Biochemist: The target is a DUF469 domain-containing protein from Piscirickettsiaceae, possibly just one domain of it. The site spans an exposed strand edge, a neighbouring helix and nearby loops.

Target sequence: MSIEQTTQRNRRLRKKLFVGEFTVHVFEVTLQLKEMSLESFEQFVDEFIDVIEENHLILGGSGDGTRQFRGIVASEKRYASATEEDRKTIEAWLKKQPQCDEATVGELVDMNDVF

Starting 72-residue minibinder: QRVRLTEREQFELFQLLRDAGVTAVVILPAAEGEDPEGPKIDVTDRGRVYLEPSDEPLTVAELAERILRRLQ

The two are predicted to dock like this:
Amino acid sequence: MSIEQTTQRNRRLRKKLFVGEFTVHVFEVTLQLKEMSLESFEQFVDEFIDVIEENHLILGGSGDGTRQFRGIVASEKRYASATEEDRKTIEAWLKKQPQCDEATVGELVDMNDVF
Amino acid sequence: QRVRLTEREQFELFQLLRDAGVTAVVILPAAEGEDPEGPKIDVTDRGRVYLEPSDEPLTVAELAERILRRLQ
Repeated sequence: MSIEQTTQRNRRLRKKLFVGEFTVHVFEVTLQLKEMSLESFEQFVDEFIDVIEENHLILGGSGDGTRQFRGIVASEKRYASATEEDRKTIEAWLKKQPQCDEATVGELVDMNDVF
Repeated sequence: QRVRLTEREQFELFQLLRDAGVTAVVILPAAEGEDPEGPKIDVTDRGRVYLEPSDEPLTVAELAERILRRLQ
């Protein structure tokens, strides 16, 4: 099989796997929160998602029953990357929240390298 | 033993749901005092998904299917 034929066949695979020219960058958020009720936690998360949506981003995350919340933020569009401006906007909002003892916003990373 | 989604499985679920307009998938800590027989799933009319893990052994695809049905 020639290099050209392998390259053409592999384009669909690169798109399916989000690699090569289809690489998508995302960023992680790790929060250390003050103790709060589950109701207050849900309210905080709703407010955070409001900001996520306003910036055309999406969020997947979890709280673990302690004071930590971890999430991954990505562009709302499947083949677009989150940007440095997105990181800074989310970080600035989080650092203003009284519920956060700490907010760590990770660098943009290849989506495939997060796990 | 409770079955929990790994971070990878959670992200896979998230990617399956984004084409349906879901903007967030958040796994809540386990609630005390309730004994739900299946995964607790709350889908808002704005396309936000809140999940509580359960002992039911659902695959990511099966969980996504349940969520998508509630978006109807």

How do they meet?

Structural biologist: The binder's first strand pairs with target Leu59, Gly61 and Gly63. Its first helix lies on one side of this pairing, while its sheet faces the target's acidic helix on the other. All structures and binding effects here are calculated, and only experiments could confirm them.

Biochemist: Each trial changes the best binder so far, the baseline. What does Gln10Glu/Val22Ala do?

Structural biologist: It comes out ahead in the prediction and becomes the baseline. Binder Gln10 hydrogen-bonds to the backbone of target Gly61, whereas Glu10 bonds to target Ser62, whose hydroxyl could suit a carboxylate. Shortening loop residue 22 removes only a marginal contact with target Ile58. Neither replacement can be credited separately.

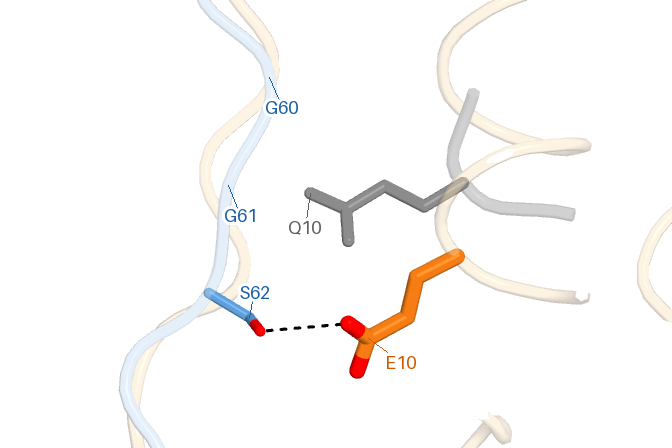
Gln10Glu near target Gly60, Gly61 and Ser62, with the old side chain gray, the new one orange and target residues blue. Here and below, any dashes link polar atoms that lie close in one sampled model; the description keeps to bonds found in a majority of the models.

Biochemist: What about Val26Phe/Arg48Tyr, in the sheet?

Structural biologist: That is far less likely to bind, by the model, which cannot place it reliably. In the baseline, Val26 rests on target Val45, and Arg48 forms salt bridges with target Asp46, Asp50 and Glu53. Tyrosine cannot supply that charge, and phenylalanine may crowd the interface.

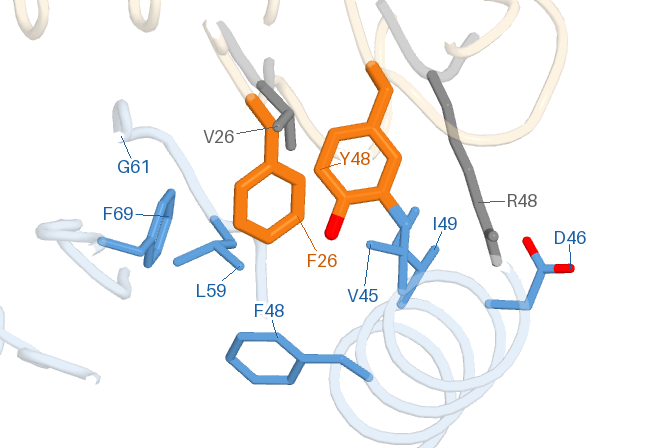
Val26Phe/Arg48Tyr with target Val45, Asp46, Ile49 and Phe69.

Biochemist: And Glu10Leu/Leu28His?

Structural biologist: The modelled interaction gets much weaker. Leu10 touches target Gly61 but cannot hydrogen-bond to target Ser62. On the first strand, residue 28 shifts from target Phe41 and Glu42 to Leu38 and Phe41, hydrophobic neighbours that may suit polar histidine poorly.

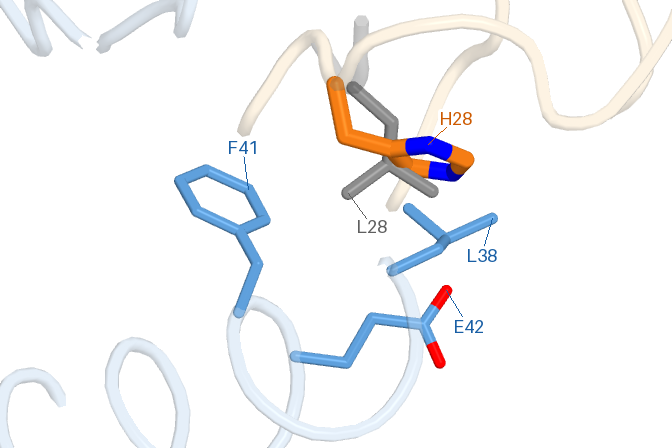
Leu28His beside target Leu38, Phe41 and Glu42.

Biochemist: How does Ala31Arg/Glu52Tyr fare?

Structural biologist: It is more likely to bind, by the model, and is carried forward as the baseline. Loop residue Ala31 has no lasting contact, but arginine reaches target Leu38 and forms a salt bridge with target Glu42. In the sheet, Glu52 only grazes that leucine, while tyrosine hydrogen-bonds to the same glutamate. Together they plausibly complement this acidic helix better.

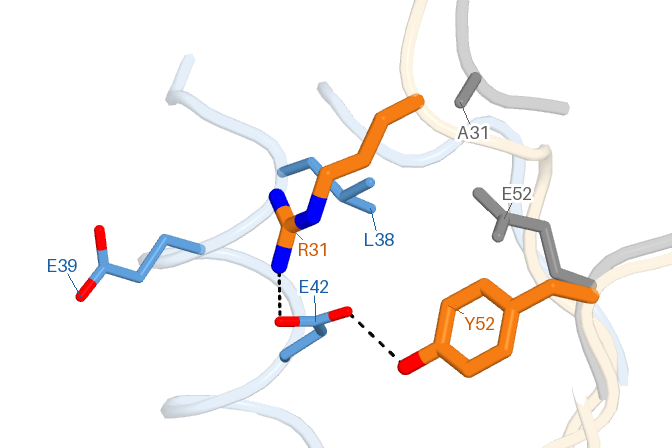
Ala31Arg/Glu52Tyr near target Leu38, Glu39 and Glu42.

Biochemist: What happens with Phe14Ala/Glu37Asp?

Structural biologist: The prediction is about level, so the baseline stays. From the first helix, Phe14 covers target Ile58, Leu59 and Gly60, which alanine scarcely reaches. Loop residue 37 is off the interface either way. The ring seems dispensable despite its contacts.

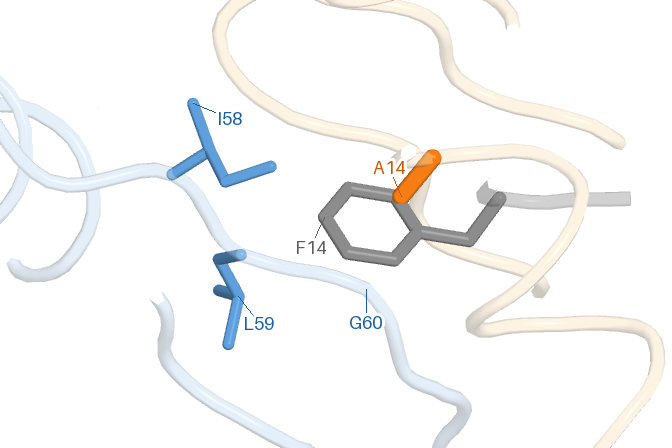
Phe14Ala beside target Ile58, Leu59 and Gly60.

Biochemist: And Phe14Ala/Gln15Leu?

Structural biologist: Again the modelled interaction is essentially unchanged, and neither replacement is kept. Alanine gives up the same packing, while Leu15 settles against target Met111, which Gln15 only brushes. That hydrophobic contact brings no net gain in this pairing.

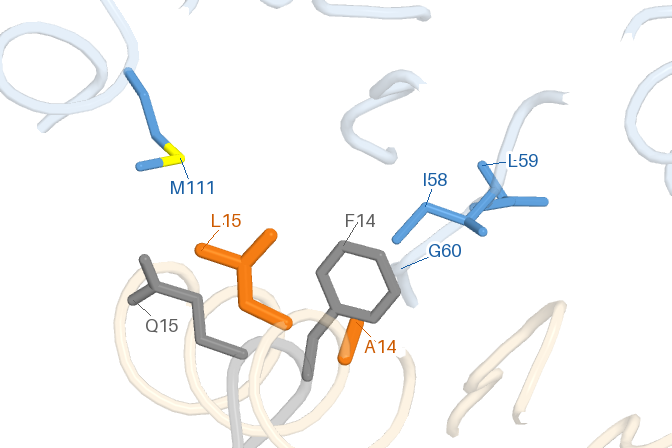
Phe14Ala/Gln15Leu with target Ile58, Leu59, Gly60 and Met111.

Biochemist: What of Glu32Pro/Ile67Val?

Structural biologist: It ties with the baseline in the prediction and is not adopted. These positions, in a loop and the second helix, make no persistent target contact before or after.

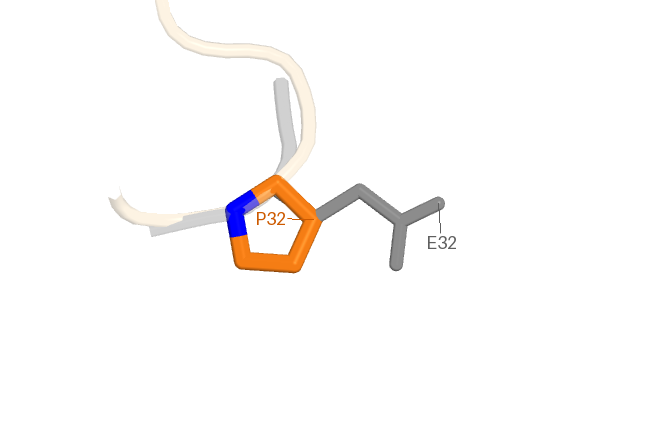
Glu32Pro, with no target residue near enough to draw.

Biochemist: How about Ile27Val/Pro29Lys?

Structural biologist: This comes out behind in the prediction. Val27 preserves the strand pairing and packing on target Ser62. Lys29 trades proline's contacts with target Asp64 and Gly65 for a backbone hydrogen bond to Gly63. Binder Arg31 also loses its salt bridge, perhaps because the loop rearranges without proline.

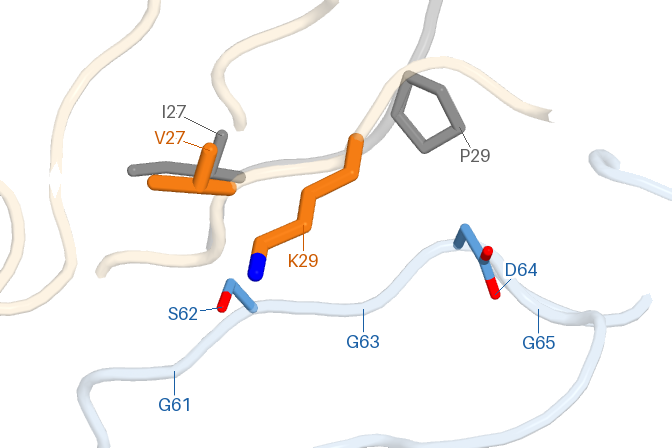
Ile27Val/Pro29Lys along target Gly61 through Gly65.

Biochemist: And Glu7Asn/Ile27Val?

Structural biologist: The modelled interaction gets weaker. In the first helix, neutral Asn7 still touches target Phe115 but loses glutamate's salt bridge to target Arg70. Val27 again keeps its contacts, so the lost charge is the visible suspect, though the smaller strand residue could contribute.

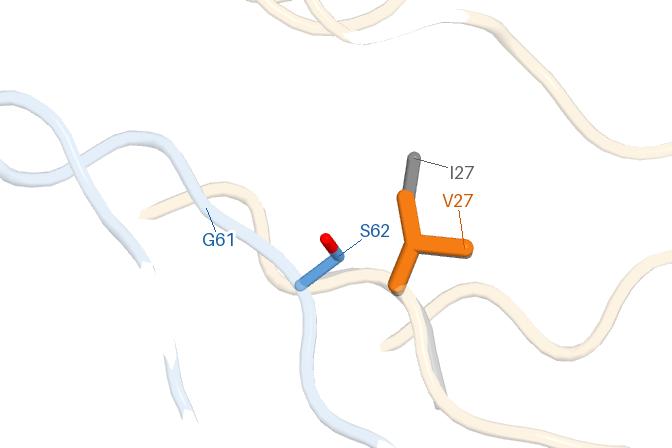
Ile27Val beside target Gly61 and Ser62.

Biochemist: What does Glu10Arg/Phe14Tyr give?

Structural biologist: A design less likely to bind, by the model. Arg10 only skims target Ser62, losing the hydrogen bond, and Tyr14 retains just target Gly60 of phenylalanine's partners. Since alanine is tolerated at 14, reduced packing alone seems an insufficient explanation.

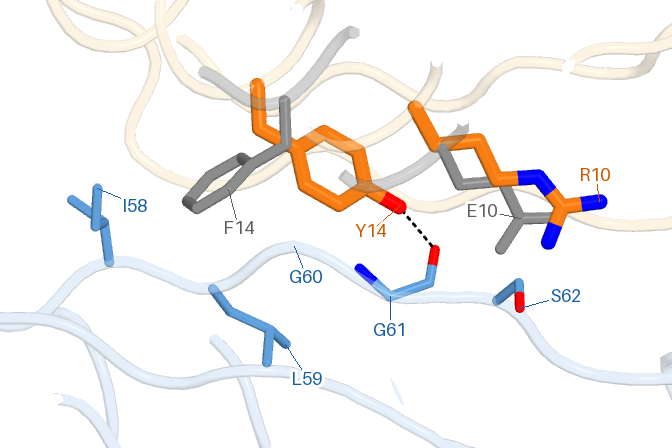
Glu10Arg/Phe14Tyr along target Ile58 through Ser62.

Biochemist: And Phe14Met/Val25Asn?

Structural biologist: It falls behind in the prediction. Met14 keeps the ring's contacts and adds target Ile72, while Asn25 maintains backbone bonds to target Leu59 and Gly61. Asparagine favors strands less than valine does, which might matter, and binder Tyr50 and Tyr52 both lose contacts with the target's helix.

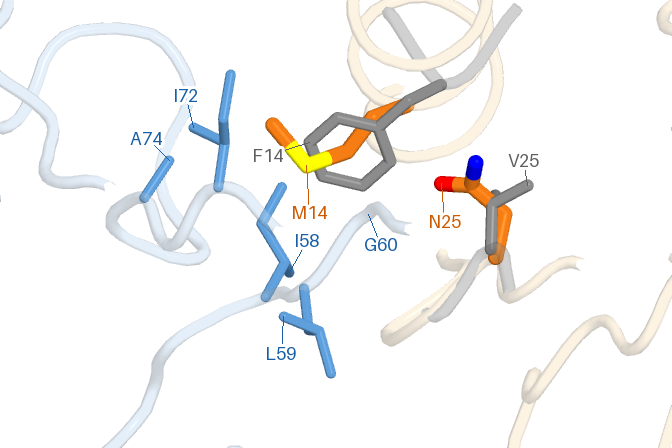
Phe14Met/Val25Asn near target Ile58, Leu59, Gly60 and Ile72.

Biochemist: What about Phe11Leu/Arg18Asp, in the first helix?

Structural biologist: The modelled interaction weakens sharply. Phe11 nestles against target Ile72, Met111 and Phe115, whereas leucine merely grazes the methionine. Asp18 still touches target Ile58 but loses arginine's hydrogen bonds to the backbone of target Ser75 and Lys77. Either loss could be costly.

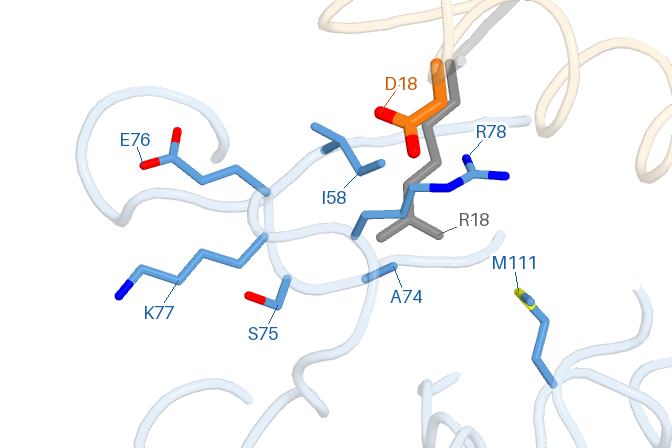
Arg18Asp near target Ile58, Ser75 and Lys77.

Biochemist: How does Glu7Leu/Ala22Gly compare?

Structural biologist: It is less likely to bind, by the model. Leu7 lies against target Arg70 and Phe115 without the salt bridge, and binder Glu10 loses its hydrogen bond. Residue 22 remains peripheral. As with asparagine, the missing charge at 7 may be responsible.

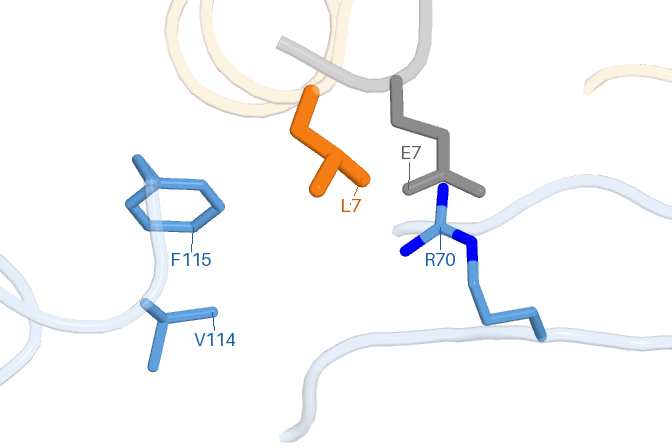
Glu7Leu beside target Arg70, Val114 and Phe115.

Biochemist: And Phe11Met/Ala22Val?

Structural biologist: That trails the baseline in the prediction. Met11 reaches target Ile72 and Phe115 but not target Met111, while Val22, like alanine, hardly meets target Ile58. A flexible chain may fill this hydrophobic patch less well than a ring.

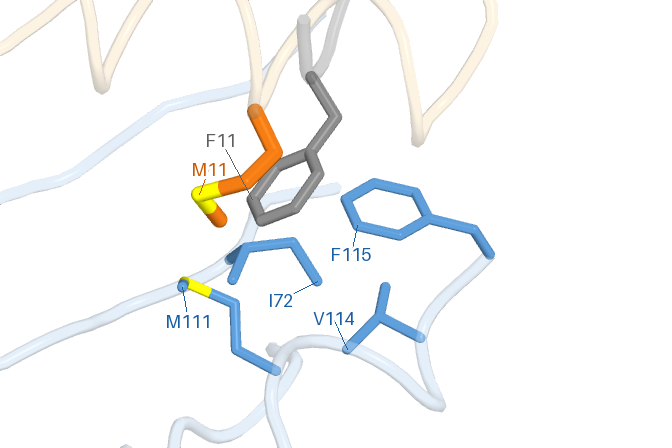
Phe11Met among target Ile72, Met111, Val114 and Phe115.

Biochemist: What happens with Phe11Ile/Ile27Leu?

Structural biologist: The modelled interaction is weaker. Ile11 touches target Val114 and Phe115, abandoning Ile72 and Met111, while Leu27 reproduces isoleucine's contacts. This again suggests a preference for phenylalanine at 11, without isolating it.

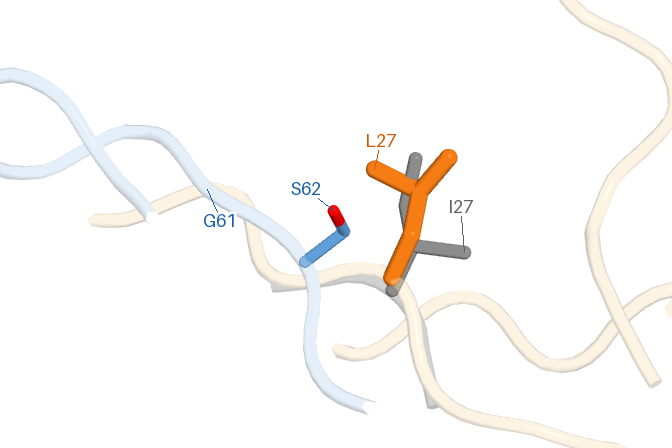
Ile27Leu beside target Gly61 and Ser62.

Biochemist: And Thr23Ser/Tyr52Glu?

Structural biologist: It comes out far behind in the prediction. Loop residue Ser23 preserves threonine's bonds to target Glu53 and Leu59. Glu52 loses the hydrogen bond to target Glu42 and returns negative charge to an acidic neighbourhood, where repulsion is plausible.

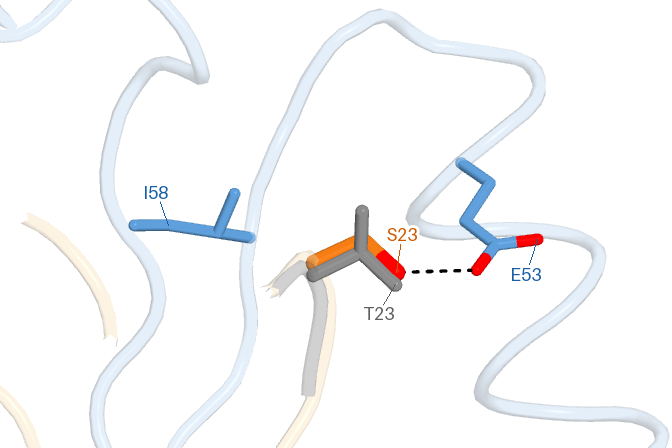
Thr23Ser near target Glu53 and Ile58.

Biochemist: How about Ala24Ser/Tyr52Gln?

Structural biologist: It is about as likely to bind as the baseline, by the model, and is not kept. Ser24 retains alanine's contact with target Ile49 and adds hydrogen bonds to target Glu53 and Leu59, though binder Thr23 loses contacts there. Gln52 also forfeits the bond to target Glu42, so either serine compensates or neutrality at 52 matters more than that bond.

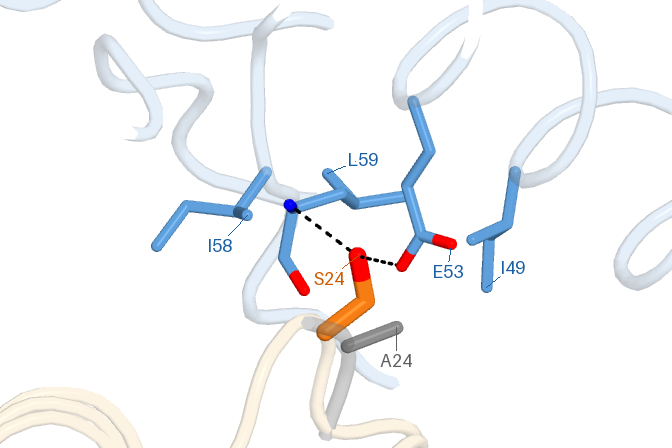
Ala24Ser with target Ile49, Glu53, Ile58 and Leu59.

Biochemist: What does Glu10Gln/Tyr52Glu do?

Structural biologist: The modelled interaction gets far weaker. Gln10 loses the hydrogen bond to target Ser62, and Glu52 the one to target Glu42. Both trials restoring Glu52 show large drops, which points toward that charge being unfavorable.

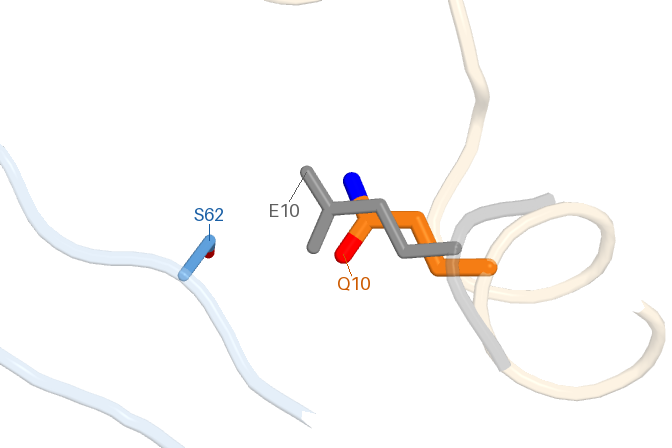
Glu10Gln beside target Ser62.

Biochemist: And Val25Gly/Arg46Glu?

Structural biologist: That is much less likely to bind, by the model. Gly25 keeps its backbone pairing but may loosen the strand, as binder Thr23 loses its bond to target Leu59. In a loop, Glu46 gives up arginine's salt bridge to target Glu53 and could repel it instead.

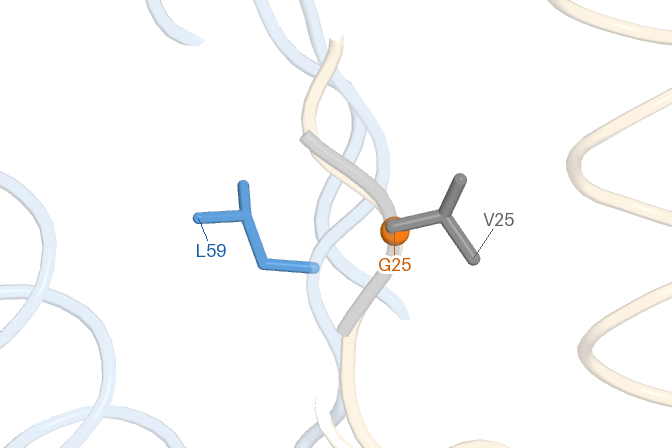
Val25Gly beside target Leu59.

Biochemist: Which design is best overall?

Structural biologist: The one carrying Gln10Glu/Val22Ala/Ala31Arg/Glu52Tyr. It comes out far ahead of the start in the prediction, with a confidently modelled interface.

Its sequence: QRVRLTEREEFELFQLLRDAGATAVVILPAREGEDPEGPKIDVTDRGRVYLYPSDEPLTVAELAERILRRLQ

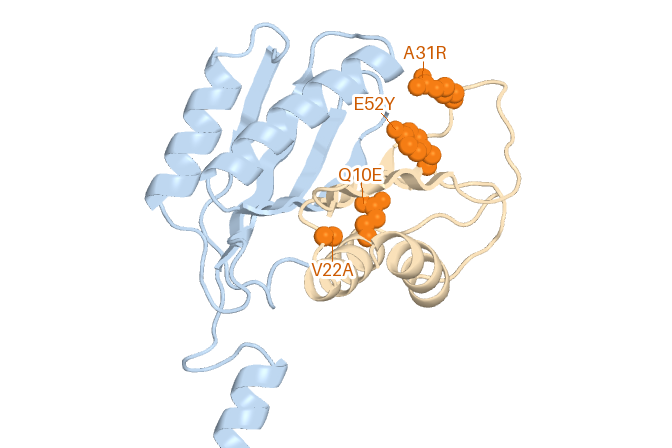
The final complex, target pale blue and binder pale orange, with side chains that differ from the start as orange spheres.

Biochemist: So what does this target want from a binder?

Structural biologist: Replacements come in pairs, so individual preferences are inferences. The predictions favor a strand paired with target Leu59, Gly61 and Gly63, with branched hydrophobic Val25, Val26, Ile27 and Leu28, followed by Pro29. Facing the target's acidic helix, they favor arginines at binder positions 31, 46 and 48, and a neutral hydrogen-bond donor such as tyrosine at 52.

On the binder's first helix, they favor Phe11 against the hydrophobic patch, Arg18 donating to the target backbone, Glu7 opposite target Arg70, and Glu10 beside target Ser62. Position 14 tolerates alanine. The predictions argue against negative charge at 18, 46 or 52, glycine or asparagine at 25, and losing the ring at 11.